The target was the PTS transporter subunit EIIB from Pseudostreptobacillus hongkongensis.

Target sequence: MAMFMSDEARALLIYEGIGKKENVDSLENCSTRIRVGVNNLDIINRNLLLEAGAKDIVIVGEDGVQIVMGNKTVPVMEELKKIMK

Starting antibody Fv, with heavy (HC) and light (LC) chains each numbered sequentially: VH: DVQLQESGPSLVKPSQTLSLTCSVTGDSVTSKKWSWIRKFPGNRLEYMGYVGLGGDAYYNPSLKSRISITRDTSKNQYYLDLNSVTTEDTATYYCANYRGDYWGQGTLVTVSA VL: DIVLTQSPATLSVTPGNSVSLSCRASQSVGTKLHWYQQKSHESPRLLIKAASTRMSGIPSRFSGSGSGTDFTLSINSVETEDFGMYFCQQSRVEPFTFGGGTKLEIK

All structures and binding outcomes described here were predicted by computation, and none was measured.

## Mutant 1

For predicted binding to the target, HC p.Ser31Asn + HC p.Leu53Ile was highly beneficial. In CDR-H1, Asn31 kept serine's backbone hydrogen bond with target Leu27, while adding packing against Leu27 and Glu28 and a hydrogen bond to Lys81. In CDR-H2, Leu53 had rested on target Val24, Asp25 and Ser26; isoleucine also reached Leu27 and the helical residues Lys81 and Met84. HC Thr30 gained hydrogen bonds to target Lys81, although HC Lys33 lost its bond to the Val24 backbone.

The longer amide and the differently branched hydrocarbon probably helped the binder span strand and helix, but their contributions were not separated. This mutant became the parent sequence.

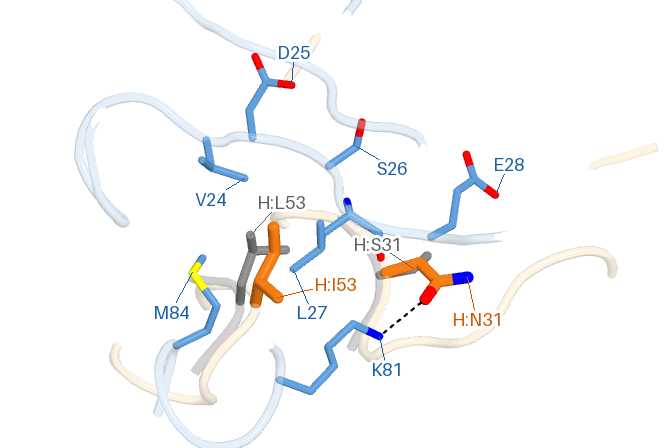
HC p.Ser31Asn + HC p.Leu53Ile near target Val24 to Glu28, Lys81 and Met84, with old side chains gray, new ones orange and target residues blue. In every panel, a dashed line is a polar contact in that particular model; the text follows the consensus of the predictions, so the two can differ.

## Mutant 2

The HC p.Val29Ile + HC p.Lys32Arg + LC p.Ala50Ser mutant was a weaker predicted binder than the parent sequence. In CDR-H1, position 29 made no stable target contact either way, but Lys32 had packed against target Ser26 and formed a salt bridge with Glu28, whereas arginine only grazed that strand. LC residue 50 lost its faint contact with target Glu62, LC Thr53 lost its hydrogen bond there, and HC Ile53 withdrew from target Leu27 and Lys81. The edits were dropped.

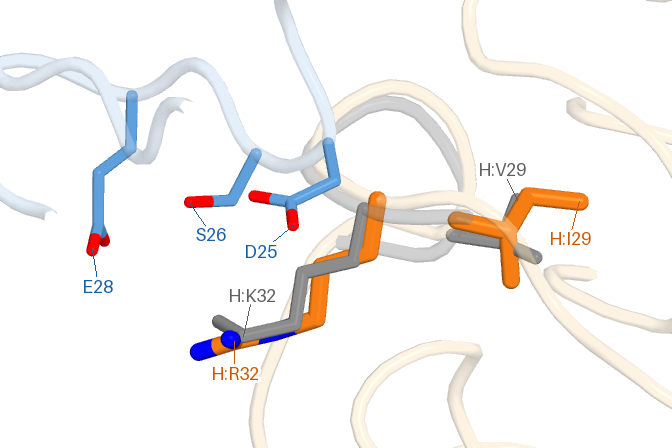
HC p.Val29Ile + HC p.Lys32Arg with target Asp25, Ser26 and Glu28.

## Mutant 3

Modelling suggested that HC p.Asn31Val severely hindered recognition of the target. Asparagine had lain against target Leu27 and Glu28 and hydrogen-bonded to Lys81. Valine cannot make that side-chain bond, a plausible cause, although no reliable complex emerged to confirm it. Asn31 was retained.

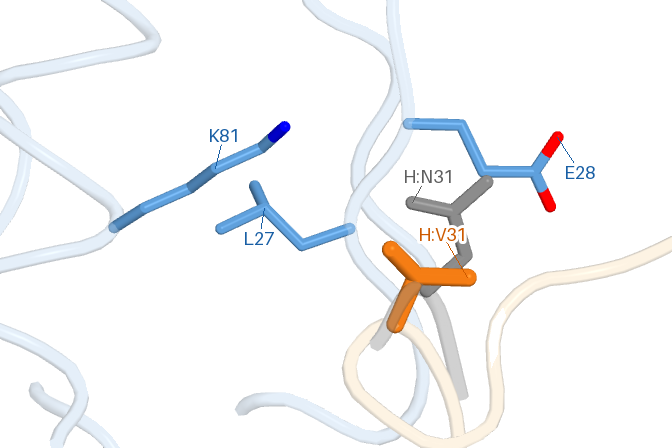
HC p.Asn31Val with target Leu27, Glu28 and Lys81.

## Mutant 4

Computationally, the binder carrying HC p.Lys32Arg + LC p.Ala50Ser bound less favorably than the parent sequence, which was kept. Arginine again failed to reproduce lysine's salt bridge with target Glu28, while serine in CDR-L2 brushed Glu62 as alanine had. The HC Thr30 backbone lost its bond to target Lys81, and HC Ile53 its packing against Leu27. The setback in mutant 2 therefore had not required the edit at HC position 29.

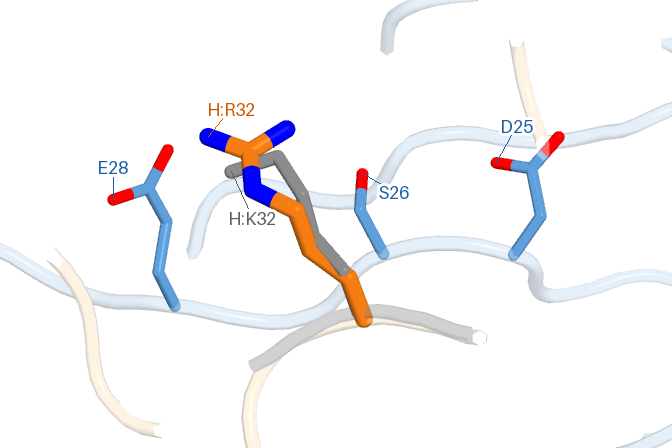
HC p.Lys32Arg with target Asp25, Ser26 and Glu28.

## Mutant 5

With HC p.Gly54Pro + HC p.Tyr98Phe + LC p.Lys49Phe, the predicted hold on the target became much looser. HC Gly54 had skimmed target Met84 and Lys85, HC Tyr98 had rested against Asp25, and the framework residue LC Lys49 had formed a salt bridge with Asp63. The mutant could not be placed reliably and was discarded. A stiffened CDR-H2, the missing hydroxyl or the lost charge could each have contributed.

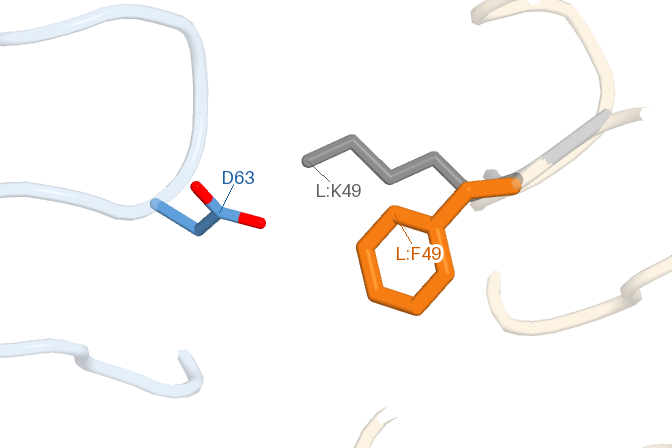
LC p.Lys49Phe, overlaid on the parent's pose, with target Asp63.

## Mutant 6

Predicted affinity for the HC p.Asn31Lys mutant fell sharply, and no dependable complex was obtained. The edit replaced a hydrogen-bond partner of target Lys81 with a longer side chain of like charge. Together with the valine result, this suggested that the site suited a compact, neutral, polar residue, and asparagine stayed.

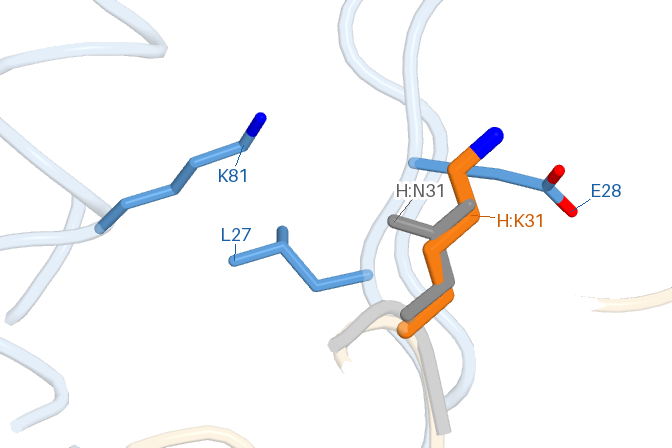
HC p.Asn31Lys with target Leu27, Glu28 and Lys81.

## Mutant 7

For computed binding, HC p.Lys32Arg + HC p.Ile53Leu + HC p.Asp101Glu was very harmful and was not kept. It altered the salt-bridge partner of target Glu28 and removed the isoleucine that reached Lys81 and Met84; Asp101 in CDR-H3 had no lasting target contact. The return to leucine may have cost packing against the helix, but the bound arrangement was too uncertain to tell.

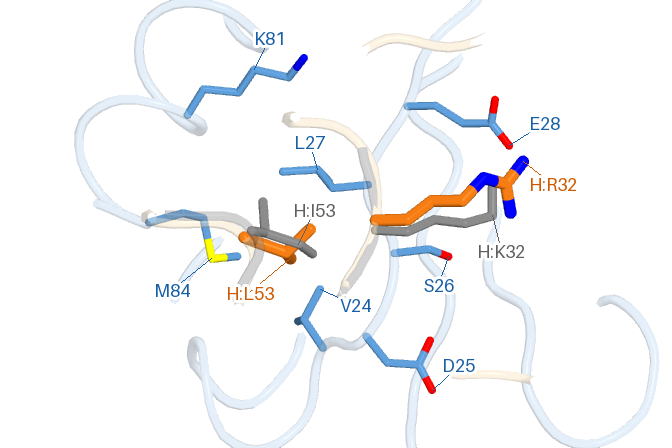
HC p.Lys32Arg + HC p.Ile53Leu with target Val24 to Glu28, Lys81 and Met84.

## Mutant 8

The model indicated that HC p.Asp27Gly greatly impaired recognition. This CDR-H1 aspartate had sat near the like charge of target Glu28, so the contacts did not explain why its removal left no credible complex. Glycine may have made the loop too flexible. The parent sequence stood.

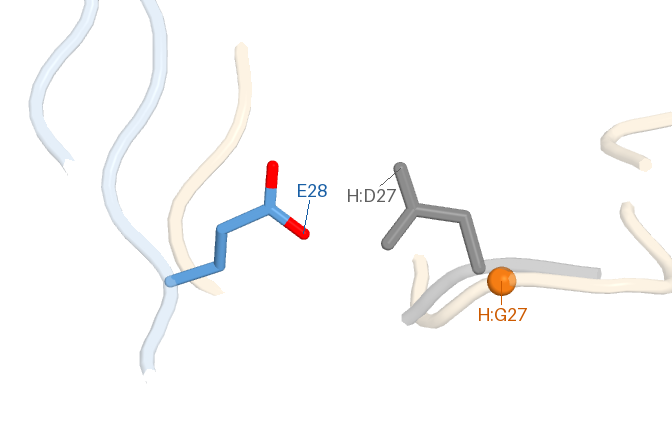
HC p.Asp27Gly, overlaid on the parent's pose, with target Glu28.

## Mutant 9

In the calculations, the binder carrying HC p.Lys33Ser + HC p.Tyr98Phe bound far less favorably than the parent sequence. Both original residues had packed against target Asp25, and Lys33 had also paired with its backbone. Serine could in principle keep that backbone bond but offers less packing surface and no charge. With no trustworthy structure and neither edit tested alone, the cause remained open, and both were dropped.

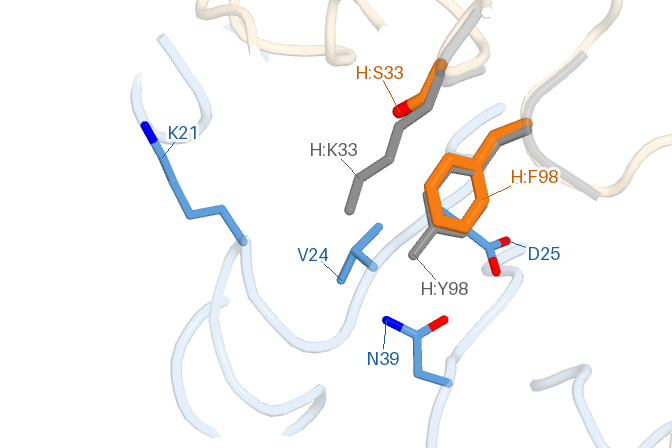
HC p.Lys33Ser + HC p.Tyr98Phe, overlaid on the parent's pose, with target Lys21, Val24, Asp25 and Asn39.

## Mutant 10

After HC p.Thr30Lys + LC p.Lys49Leu, the modelled grip on the target was far looser. HC Thr30 had hydrogen-bonded to target Lys81, and LC Lys49 had paired with Asp63. Adding a positive charge near Lys81 and removing one near Asp63 could both have been unfavorable, though the new contacts could not be established. Neither edit was carried forward.

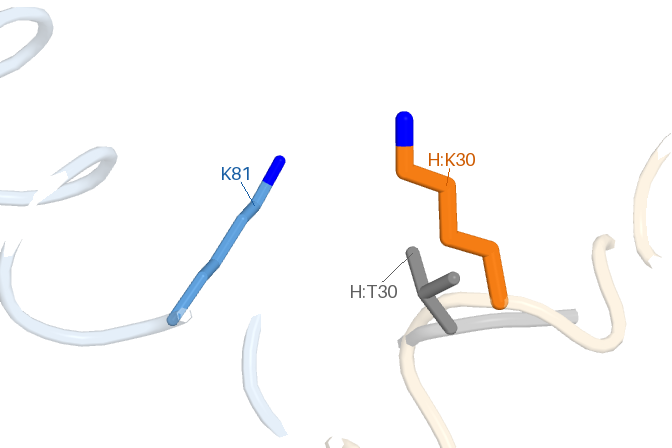
HC p.Thr30Lys with target Lys81.

## Mutant 11

Expected affinity for HC p.Asp27Val + HC p.Arg99Trp + LC p.Lys32Thr dropped steeply. In CDR-H3, Arg99 had formed salt bridges with target Asp25 and Asp63, bonded to the Asp63 backbone and packed against Gly37. Neutral tryptophan could not replace that charge pairing. However, LC Lys32 had bonded to the backbone of target Asn39, and HC position 27 had already proved sensitive, so no single edit could be blamed. The mutant lacked a convincing binding mode and was set aside.

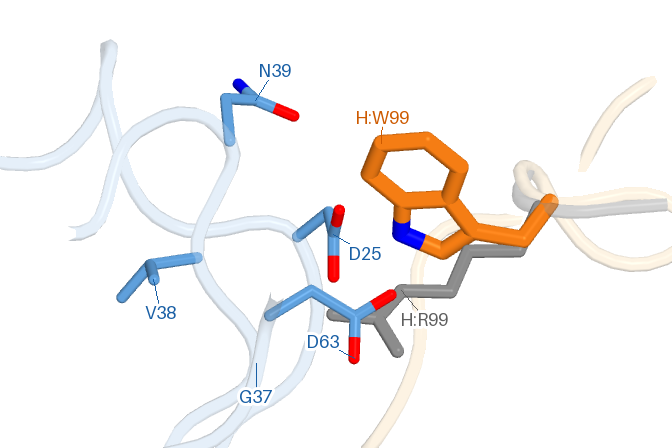
HC p.Arg99Trp, overlaid on the parent's pose, with target Asp25, Gly37, Val38, Asn39 and Asp63.

## Mutant 12

For predicted binding, HC p.Asp56Lys was strongly detrimental. The CDR-H2 aspartate had formed a salt bridge with target Lys21, and reversing its charge probably turned attraction into repulsion. No well-defined complex resulted, and aspartate was retained.

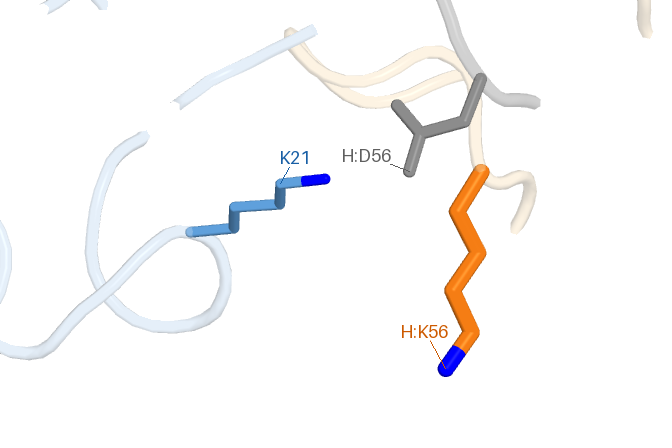
HC p.Asp56Lys with target Lys21.

## Mutant 13

Built from the parent sequence, HC p.Tyr98Leu + HC p.Arg99Tyr was by far the weaker predicted binder and was rejected. The CDR-H3 edits removed both the ring lying against target Asp25 and the positive charge linking Asp25 and Asp63. The mutant's placement was unresolved, but, as in mutant 11, an aromatic side chain seemed a poor substitute for arginine at this acidic patch.

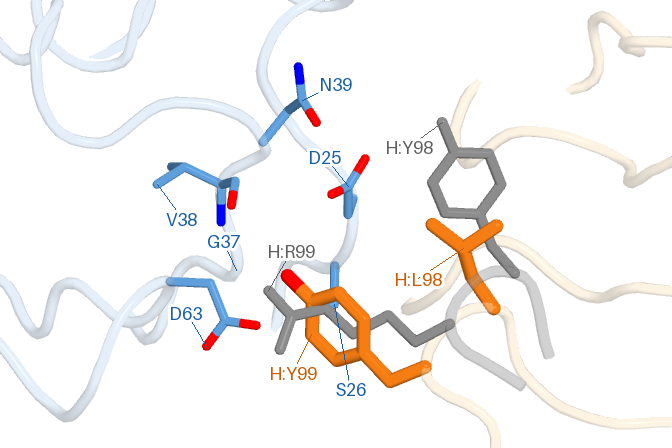
HC p.Tyr98Leu + HC p.Arg99Tyr with target Asp25, Ser26, Gly37 to Asn39 and Asp63.

## Mutant 14

Modelling suggested that HC p.Lys32Arg + HC p.Asp101Glu + LC p.Val93Asn enhanced recognition of the target. This time arginine preserved lysine's packing against target Ser26 and its salt bridge with Glu28. HC residue 101 and LC residue 93, in CDR-L3, had no persistent target contact before or after, and LC Thr53 lost its bond to target Glu62.

The contacts did not account for the gain, and the earlier arginine mutants suggested that its fit depended on the accompanying edits. All three entered the parent sequence.

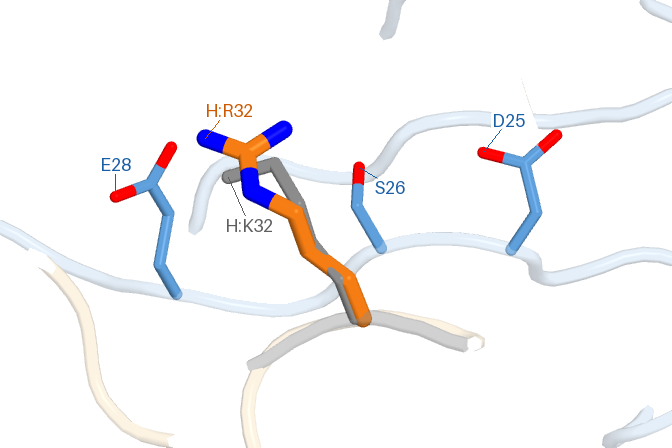
HC p.Lys32Arg with target Asp25, Ser26 and Glu28.

## Mutant 15

Computationally, the binder carrying HC p.Asp27Tyr + HC p.Tyr98Phe compared very unfavorably with the new parent sequence and was dropped. It lost the acid near target Glu28 and the hydroxyl of the ring against Asp25, and gave no reliable complex. Every replacement at either position had fared badly, but only position 27 had been edited alone.

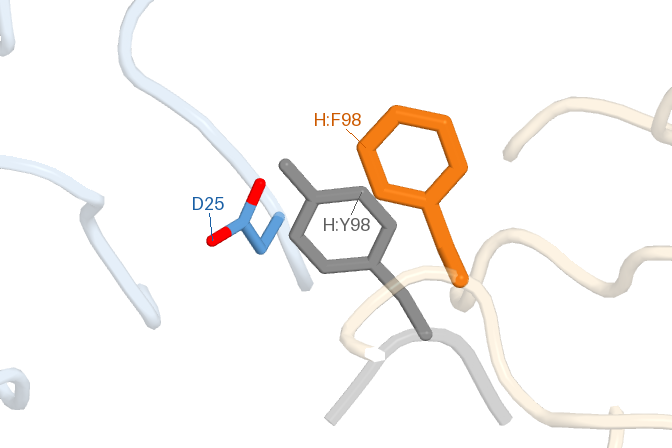
HC p.Tyr98Phe with target Asp25.

## Mutant 16

With HC p.Trp34Arg, the predicted hold on the target tightened. Neither side chain at this CDR-H1 position engaged the target consistently, so the benefit was presumably indirect. The salt bridge between HC Asp56 and target Lys21 disappeared, implying that mutant 12 had suffered from more than the loss of that bridge. Arg34 joined the parent sequence.

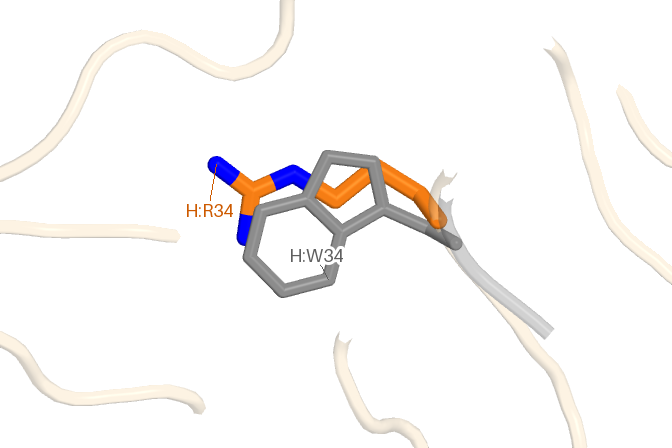
HC p.Trp34Arg, with no target residue near enough to be drawn.

## Mutant 17

Predicted affinity for the LC p.Ala50Ser + LC p.Glu94Leu mutant rose. Alanine had brushed target Glu62, and serine lightly touched Asp63 as well; position 94 in CDR-L3 made no stable contact in either form. Removing a negative charge may have suited this acidic surface, but the contacts offered little explanation, and Ser50 had also appeared in less favorable mutants. Both edits were carried forward.

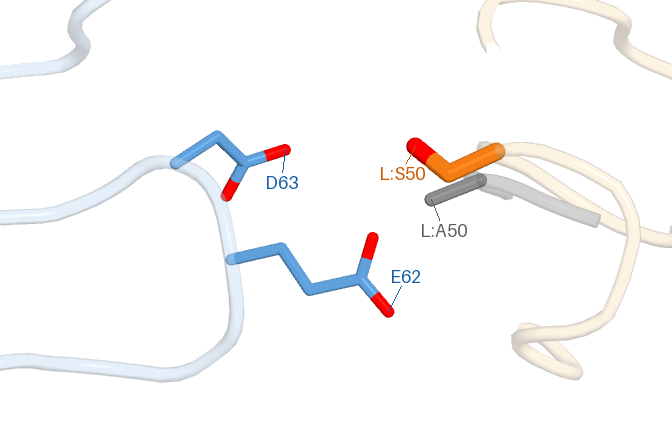
LC p.Ala50Ser with target Glu62 and Asp63.

## Mutant 18

For modelled binding, HC p.Gly54Ala + LC p.Thr53Met was very harmful. Alanine packed against target Lys85, which glycine had only skimmed, while neighboring HC Ile53 lost its packing against Lys81. In CDR-L2, Thr53 had regained its hydrogen bond to target Glu62 in the parent sequence; methionine exchanged it for packing against Gly61 and Glu62. The added bulk apparently did not repay the interactions lost, and neither edit was kept.

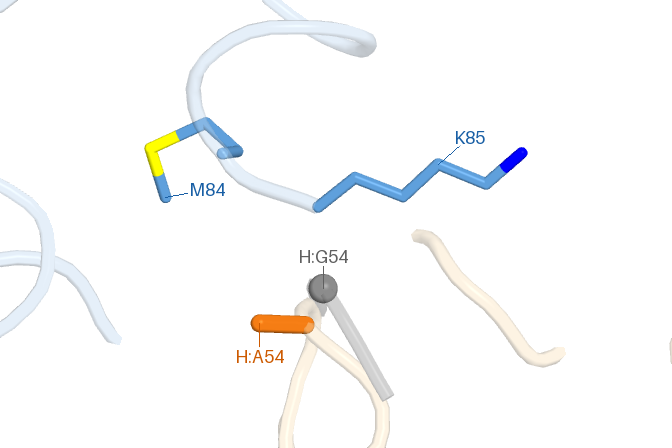
HC p.Gly54Ala with target Met84 and Lys85.

## The resulting design

Mutant 17 was the best overall, with a confidently modelled interface and far better predicted binding than the start. It carried HC p.Ser31Asn + p.Lys32Arg + p.Trp34Arg + p.Leu53Ile + p.Asp101Glu and LC p.Ala50Ser + p.Val93Asn + p.Glu94Leu.

Final sequence: VH: DVQLQESGPSLVKPSQTLSLTCSVTGDSVTNRKRSWIRKFPGNRLEYMGYVGIGGDAYYNPSLKSRISITRDTSKNQYYLDLNSVTTEDTATYYCANYRGEYWGQGTLVTVSA VL: DIVLTQSPATLSVTPGNSVSLSCRASQSVGTKLHWYQQKSHESPRLLIKSASTRMSGIPSRFSGSGSGTDFTLSINSVETEDFGMYFCQQSRNLPFTFGGGTKLEIK

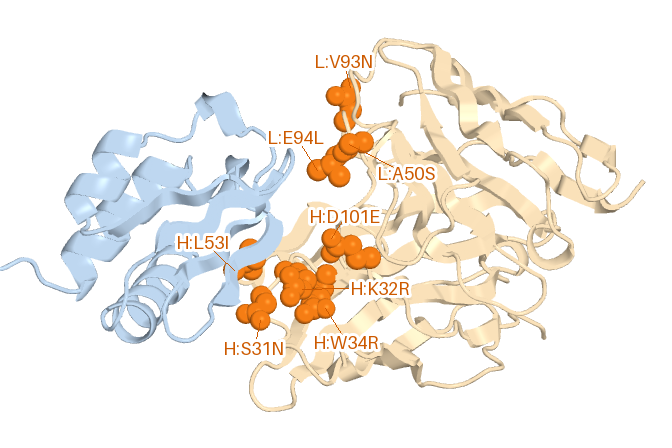
The whole final complex, with the target pale blue, the binder pale orange and side chains that differ from the start as orange spheres.

The predictions favored a binder that paired its backbone with the target strand from Asp25 to Glu28, through HC Asn31 and Lys33. Around that pairing, they favored compact polar side chains at HC 30 and 31 for target Lys81, a positive charge at HC 32 for Glu28, and isoleucine at HC 53 to reach from strand to helix. The target's acidic Asp25 and Asp63 were met by HC Arg99, supported by the ring of HC Tyr98 and the charge of LC Lys49. LC Lys32 and Thr53 supplied hydrogen bonds to target Asn39 and Glu62, respectively.

Single edits argued against valine or lysine at HC 31, glycine at HC 27 and lysine at HC 56. Combined edits argued, less specifically, against enlarging HC Gly54 or replacing HC Thr30, Lys33, Tyr98 or Arg99, or LC Lys49 or Thr53. The predictions favored leaving this largely polar network intact, with room for gains at positions outside direct contact, as with arginine at HC 34.